# A nanobody against Mycoplasmatota thioredoxin

The starting design is a 125-residue nanobody (VHH) with no reliable pose on its target, a thioredoxin from Mycoplasmatota, so none of its residues has known contacts. All structures and binding outcomes here are computed predictions, with no affinity measurements behind them.

Target sequence: MFEKMLWKDAEKFLASNKNKLIFLEFTTEWCGDCKMMKPVVDSVASEYKDNNNISFINVDAEEAKLFRNPDTKWKVLKVPTILLIKNEEILEKGYEYIPAPVLKSWIEKSLH

Starting nanobody: QVQLQESGGGTVQPGGSLKLSCSAAPEILKNVDLIGWFRQAPGQEREFVAGIPWKEDSTYYADSVKGRFTISRDNAMNAVYLQMNSVKAEDTAVYYCAAFSYLTRREDGPGENYWGQGTQVTVSS

Backbone model:
Amino acid sequence: MFEKMLWKDAEKFLASNKNKLIFLEFTTEWCGDCKMMKPVVDSVASEYKDNNNISFINVDAEEAKLFRNPDTKWKVLKVPTILLIKNEEILEKGYEYIPAPVLKSWIEKSLH
Amino acid sequence: QVQLQESGGGTVQPGGSLKLSCSAAPEILKNVDLIGWFRQAPGQEREFVAGIPWKEDSTYYADSVKGRFTISRDNAMNAVYLQMNSVKAEDTAVYYCAAFSYLTRREDGPGENYWGQGTQVTVSS
Repeated sequence: MFEKMLWKDAEKFLASNKNKLIFLEFTTEWCGDCKMMKPVVDSVASEYKDNNNISFINVDAEEAKLFRNPDTKWKVLKVPTILLIKNEEILEKGYEYIPAPVLKSWIEKSLH
Repeated sequence: QVQLQESGGGTVQPGGSLKLSCSAAPEILKNVDLIGWFRQAPGQEREFVAGIPWKEDSTYYADSVKGRFTISRDNAMNAVYLQMNSVKAEDTAVYYCAAFSYLTRREDGPGENYWGQGTQVTVSS
């Protein structure tokens, strides 16, 4: 299940959980593509709800001051932005619509 | 210049069938990860219906249409099709062909996404 975090809390979570796979989604409240993508990401998160080696985190990109800011490593240039992170390193990244089987493939590759 | 063009919309009875077509301009297909169909009913958000990668044989469907709709492509004709069978009233919507490049390729973000103008499908008894 996704946990909604303020960006400062998410940053602390990443720093404190370096060996854990983190599925990080940046969204905004006005984002139509985010609403379209929500059932896809919720379905993926549900499949891993009992797996303690992965966490699902949602951050508001405007609250974070990251939306369309190219001067960060996150480069949240469109919403939604989906990232897979381990050891504070970005393993996979995609924008807007990504099919559930693609997301699951990314997760399985990174869990093993 | 038209990048994606839908056709085949119209009125169909519940339980009936309809086939939608999407013609894609060849210049956009080089960078497309997924091409497919979305729909939007009045007062609702646009939702994914079905998608097919341009260079793979896998297919993706929304749960609401699995078993009833079939997506296919014809690479020689630069076309994608949606066969709609056993249609229901809730399938009434404007159907959009869309092409997506969701992968990050450089620091300037993904490639261009494309949307057709839409074709109306109305399911009425």

Residues are numbered sequentially along each chain, not by an antibody scheme. Substitutions are always in the nanobody, and each trial is compared with the parent sequence, the best design up to that point.

## Positions across the three CDRs

Trial 1 puts proline in place of Asn113 in CDR3. Predicted binding is weaker, and the nanobody still has no settled pose. Proline restricts the backbone and removes the side-chain amide, either of which may matter.

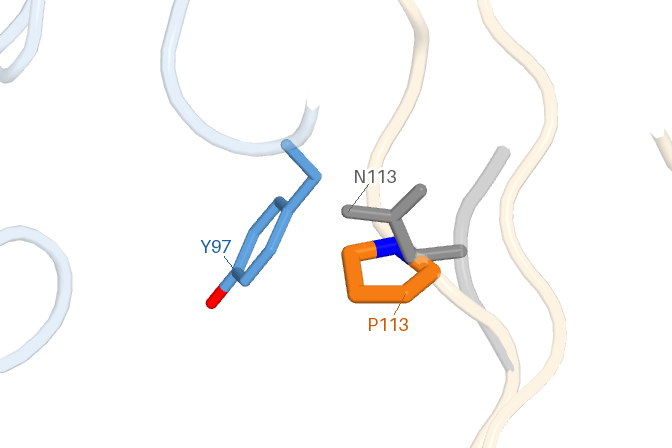
Proline (orange) in place of Asn113 (gray), with target Tyr97 (blue). Throughout, dashed lines are the polar contacts of just the one model drawn; the text follows the consensus of the predictions, so the two can differ.

Trial 2 tries aspartate in place of Asn113. It comes out behind in the prediction, again without a dependable pose. Aspartate keeps asparagine's shape, so the added charge or the lost hydrogen-bond donor is a possible cause.

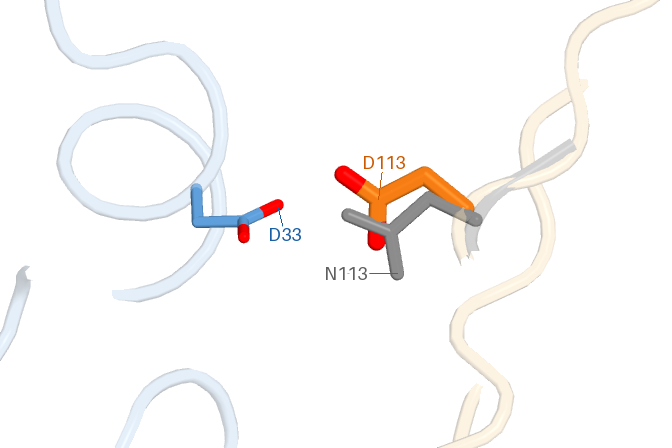
Aspartate in place of Asn113, with target Asp33.

Trial 3 combines tyrosine in place of Leu34 in CDR1 with aspartate in place of Gly109 in CDR3. Predicted binding is about the same, and the parent sequence stays. Tyr34 now rests against target Pro99, while Asp109 finds no lasting partner. The ring contact brings no net gain in this pairing.

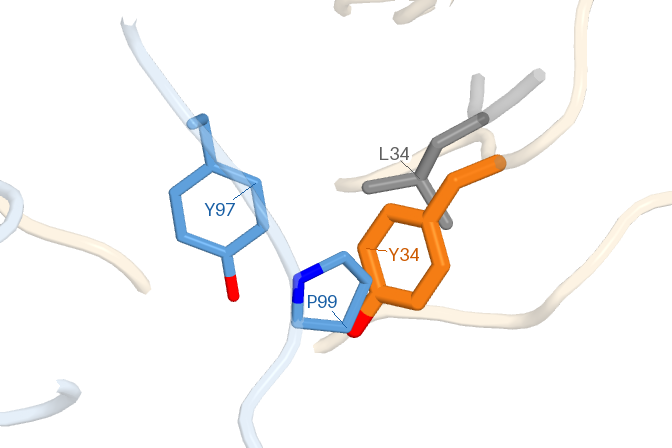
Tyrosine in place of Leu34, with target Tyr97 and Pro99.

In trial 4, tyrosines go in place of both Asp108 and Asn113. The pair falls behind in the prediction. Its placement remains uncertain, so contacts cannot explain the result.

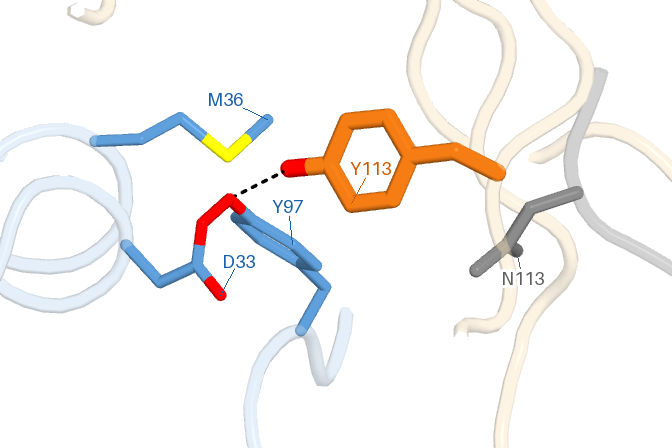
Tyrosine in place of Asn113, with target Asp33, Met36 and Tyr97.

Trial 5 places isoleucine in place of Tyr102 in CDR3. Predicted binding weakens, and no clear pose emerges. Hydrophobic character alone seems not to substitute for tyrosine's ring and hydroxyl.

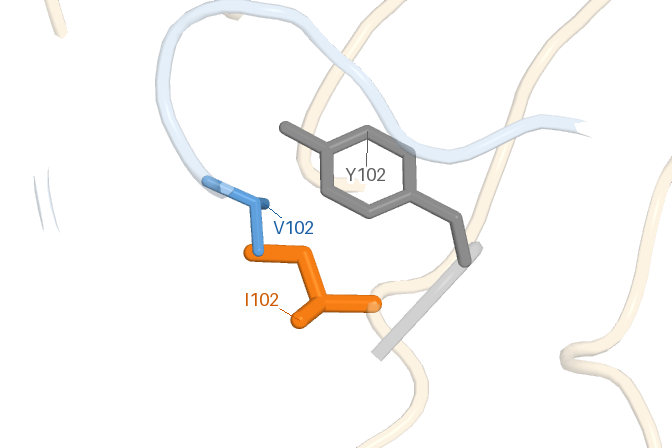
Isoleucine in place of Tyr102, with target Val102.

Trial 6 has phenylalanine in place of Tyr60 in CDR2. The prediction is essentially level, and the substitution is not kept. With the pose still unresolved, this says little about what the hydroxyl does.

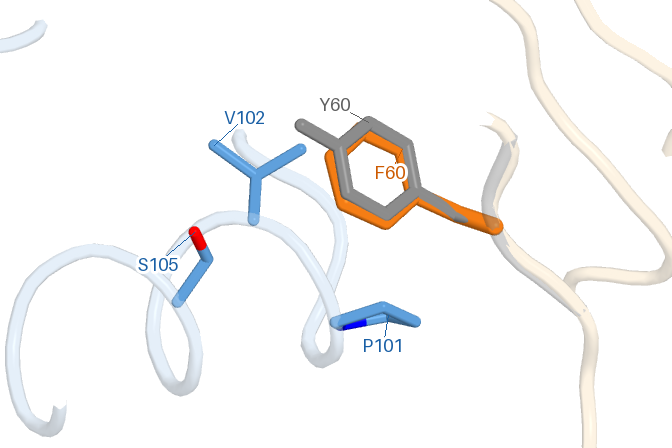
Phenylalanine in place of Tyr60, with target Pro101, Val102 and Ser105.

## CDR1 and the first half of CDR3

Trial 7 pairs phenylalanine in place of Leu34 with serine in place of Thr104, neither old residue having defined contacts. Predicted binding is stronger, and this becomes the parent sequence. Phe34 lies against target Pro99, and Ser104 just grazes target Lys93 and Tyr95. Aromatic rings stack well on proline, which may help. However, tyrosine makes the same contact in trial 3 without a gain, and the credit cannot be divided between the two substitutions.

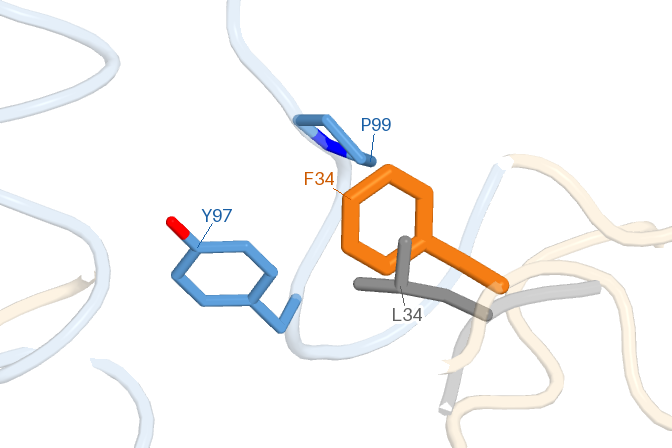
Phenylalanine in place of Leu34, with target Tyr97 and Pro99.

Trial 8 puts glycine in place of both Phe100 and Tyr102. In the parent sequence, Phe100 sits against target Tyr97. Tyr102 contacts target Tyr97, Ile98, Pro99, Val102 and Trp106, and forms a backbone-to-backbone hydrogen bond with target Tyr95. The variant comes out far behind in the prediction and has no reliable pose. Removing both rings probably strips away much of the hydrophobic contact, and two glycines may also loosen the loop.

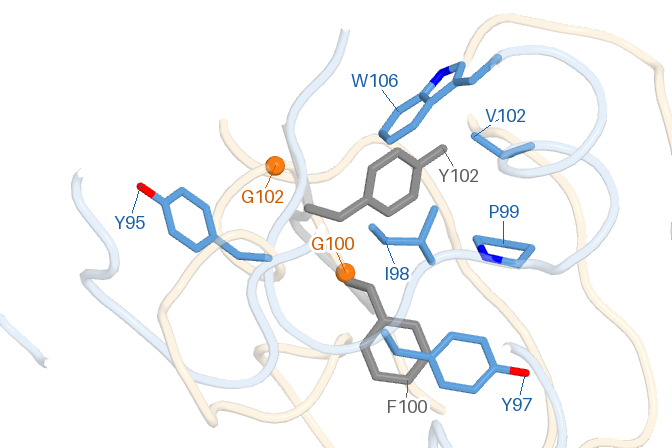
Glycines in place of Phe100 and Tyr102, with target Tyr95, Tyr97, Ile98, Pro99, Val102 and Trp106.

Trial 9 uses valine in place of Leu103, which only brushes target Lys93 and Trp106, and lysine in place of Arg105, which has no steady contact. Predicted binding is much stronger, and both substitutions join the parent sequence.

The pose shifts. Val103 packs against target Lys93 and the two backbones share a hydrogen bond, while Lys105 has no steady partner in this model. Nanobody Arg46 gains a salt bridge with target Asp33. Nanobody Tyr102 trades its backbone bond with target Tyr95 for a hydrogen bond to the backbone of target Tyr97, and nanobody Pro110 leaves target Lys78 and gains contact with Lys93. Valine favors an extended backbone and may help CDR3 pair with the target strand, though neither substitution is tested alone.

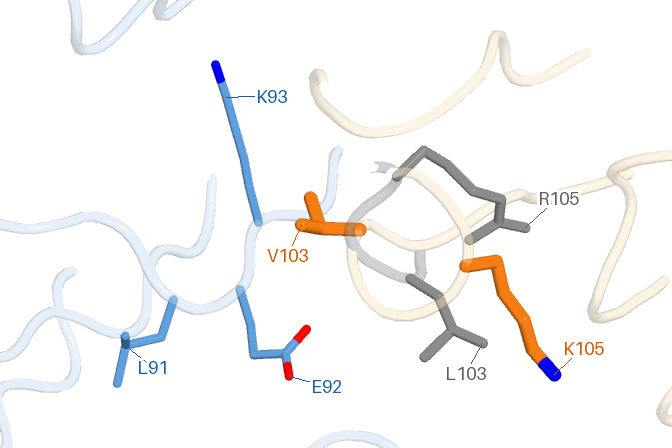
Valine in place of Leu103 and lysine in place of Arg105, with target Leu91, Glu92 and Lys93.

## Position 34 and both sides of CDR3

Trial 10 introduces methionine in place of Phe34, which rests on target Pro99, and histidine in place of Asn113, which hydrogen-bonds to target Glu96 and the backbone of target Tyr95. Predicted binding is much weaker, and the pose becomes uncertain. Methionine lacks a flat face for the proline, and histidine may not reproduce asparagine's bonding geometry. Either could be responsible.

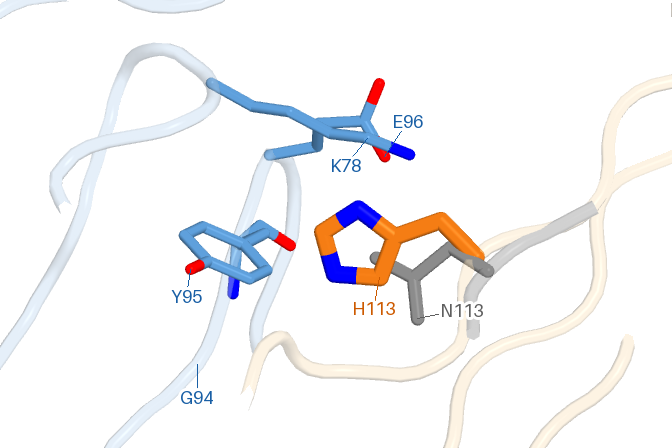
Histidine in place of Asn113, with target Lys78, Gly94, Tyr95 and Glu96.

Trial 11 sets proline in place of Phe34 and leucine in place of Pro110. The old residues touch target Pro99 and target Lys93 and Tyr95, respectively. The prediction puts this variant far behind, with no settled pose. Beyond the lost ring, adding a proline to one loop and taking one from another could reshape both.

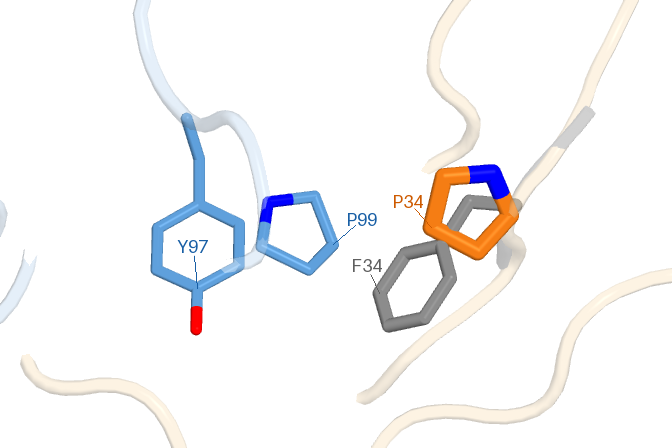
Proline in place of Phe34, with target Tyr97 and Pro99.

Trial 12 has asparagine in place of Tyr102 and aspartate in place of Pro110. Tyr102 bonds to the backbone of target Tyr97 and packs against target Ile98, Pro99, Val102 and Trp106, while Pro110 lies on target Lys93 and Tyr95. Predicted binding is far weaker.

The nanobody moves, leaving Asn102 without steady contact and Asp110 only skimming target Leu77 and Tyr95. Its Val103 and Ser104 pick up contacts with target Tyr95 and Glu92, respectively, but its Glu45 loses the packing and salt bridge with target Lys35. A small polar side chain probably cannot cover the hydrophobic patch as tyrosine does, although the change at 110 may share the blame.

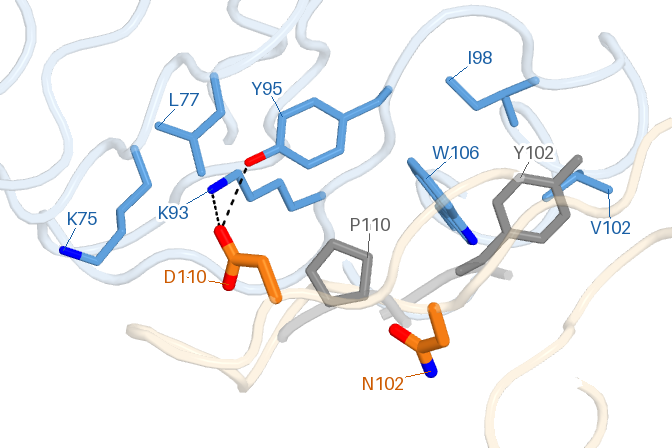
Asparagine in place of Tyr102 and aspartate in place of Pro110, with target Leu77, Lys93, Tyr95, Ile98, Val102 and Trp106.

Trial 13 combines aspartate in place of Ser104, which lightly touches target Glu92 and Lys109, with glycine in place of Asn113, the partner of target Tyr95 and Glu96. The pair comes out far behind in the prediction and cannot be placed reliably. Glycine has no side chain to offer for hydrogen bonds, and aspartate might be repelled by target Glu92.

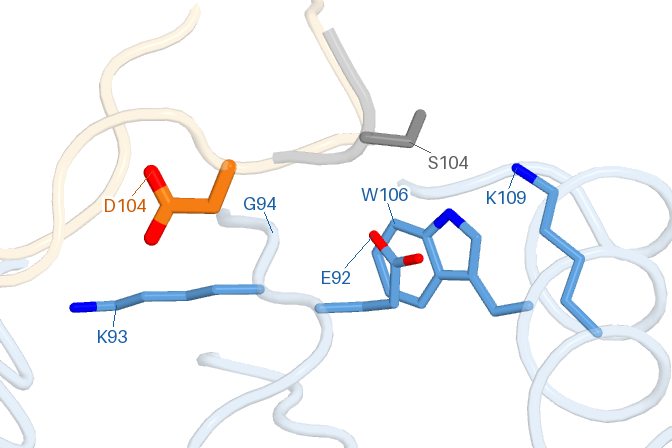
Aspartate in place of Ser104, with target Glu92, Lys93, Gly94, Trp106 and Lys109.

## Loop residues in and beside the aromatic contacts

Trial 14 puts isoleucine in place of Phe34 and glycine in place of Tyr102. Both old rings touch target Pro99, and Tyr102 also reaches target Tyr97, Ile98, Val102 and Trp106. Predicted binding drops sharply, and the pose is no longer defined. The missing tyrosine is a plausible cause, since every replacement at 102 belongs to a weaker prediction, but isoleucine may contribute.

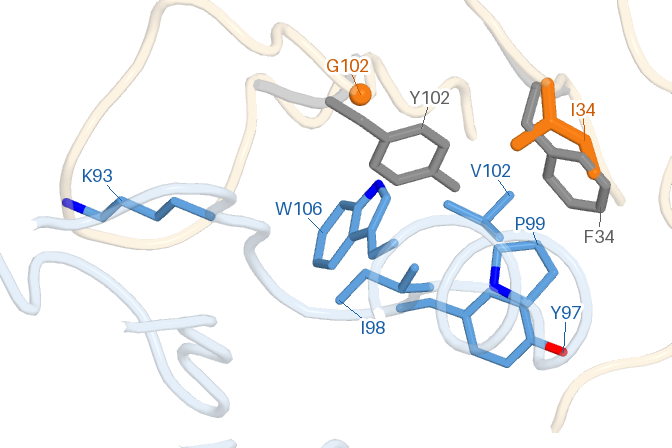
Isoleucine in place of Phe34 and glycine in place of Tyr102, with target Tyr97, Ile98, Pro99, Val102 and Trp106.

In trial 15, aspartate goes in place of Tyr60, which packs against target Pro101, and histidine in place of Asn113, which bonds to target Tyr95 and Glu96. The result is much weaker predicted binding with no dependable pose. Aspartate is a poor match for a nonpolar proline ring. Histidine at 113 also appears in trial 10, however, so the loss cannot be pinned on position 60.

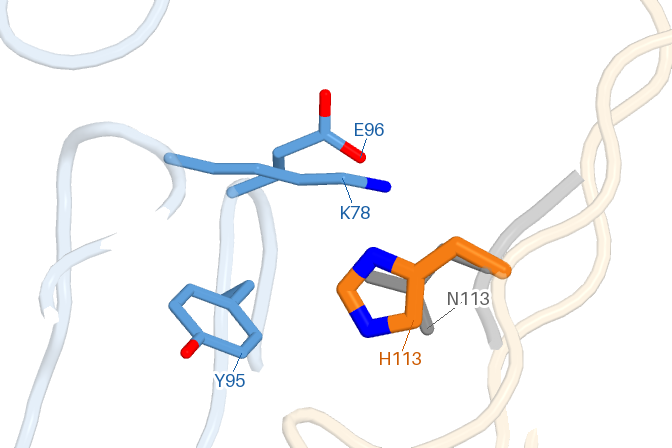
Histidine in place of Asn113, with target Lys78, Tyr95 and Glu96.

Trial 16 takes tyrosine in place of Phe34, on target Pro99, and aspartate in place of Phe100, on target Tyr97. This design falls far behind in the prediction, and its placement is uncertain. Tyr34 can reach the proline, as trial 3 shows, so the likelier cause is a charge where a ring had been packing at 100.

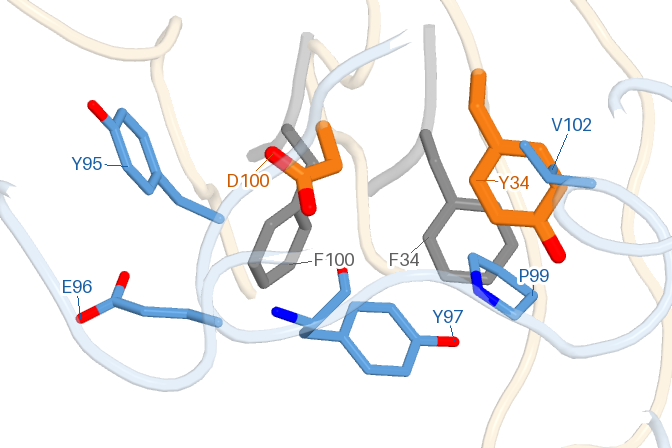
Tyrosine in place of Phe34 and aspartate in place of Phe100, with target Tyr95, Glu96, Tyr97, Pro99 and Val102.

Trial 17 places arginine in place of Ser101, a CDR3 residue with no steady target contact. It comes out ahead in the prediction and becomes the parent sequence. Arg101 has no steady contact either. Neighboring Tyr102 gains packing against target Tyr97, while nanobody Pro110 loses its contacts with target Lys93 and Tyr95. An indirect effect on loop shape is possible, but the contacts do not clearly explain the gain.

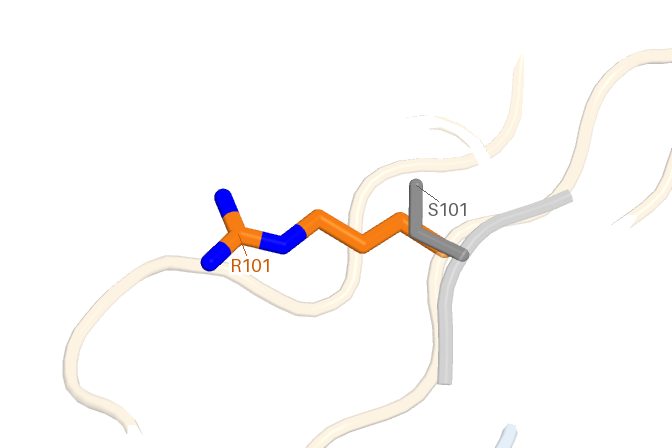
Arginine in place of Ser101, with no target residue close enough to draw.

## The whole interface

The best design is the one from trial 17, carrying Phe34, Arg101, Val103, Ser104 and Lys105. Its predicted binding is much stronger than that of the starting design, and its modelled interface is moderately confident.

Final nanobody: QVQLQESGGGTVQPGGSLKLSCSAAPEILKNVDFIGWFRQAPGQEREFVAGIPWKEDSTYYADSVKGRFTISRDNAMNAVYLQMNSVKAEDTAVYYCAAFRYVSKREDGPGENYWGQGTQVTVSS

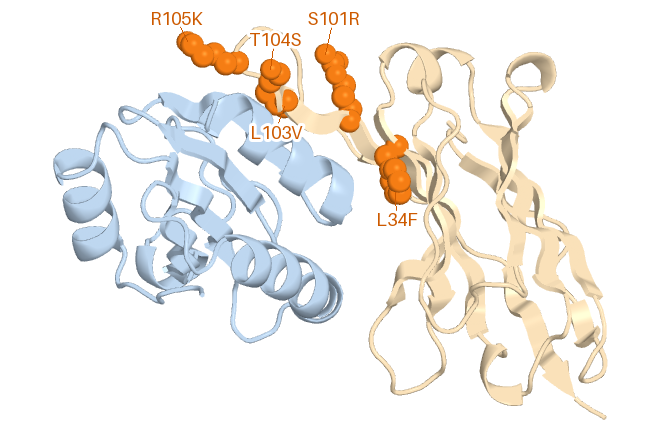
The final complex, with the target pale blue, the nanobody pale orange and the side chains that differ from the start as orange spheres.

## What this target wants from a binder

The predictions favor aromatic side chains around target Tyr97 and the nonpolar surface beside it. Nanobody Phe34, Phe38, Phe48, Phe100 and Tyr102 all pack against that tyrosine. Phe34 also covers target Pro99, Tyr60 rests on target Pro101, and Tyr102 reaches target Ile98, Val102 and Trp106 while bonding to the backbone of target Tyr97.

Along the target strand, the predictions favor backbone pairing: nanobody Val103 with target Lys93 and, in the final model, nanobody Lys105 with target Leu91. A small neutral amide suits position 113, where asparagine bonds to target Tyr95 and Glu96. Arginine is favored over serine at 101, without a direct contact.

The framework contributes too, though no trial varies it. Nanobody Glu45 and Arg46 form salt bridges with target Lys35 and Asp33, respectively. Nanobody Phe38 and Arg46 pack against target Met36, and Trp115 bonds to target Glu96.

The predictions argue most clearly against replacing nanobody Tyr102 or Asn113, since both have single substitutions that come out behind. They also disfavor removing the rings at 34, 60 and 100, replacing Pro110 and putting an acid at 104, although that evidence comes only from paired substitutions.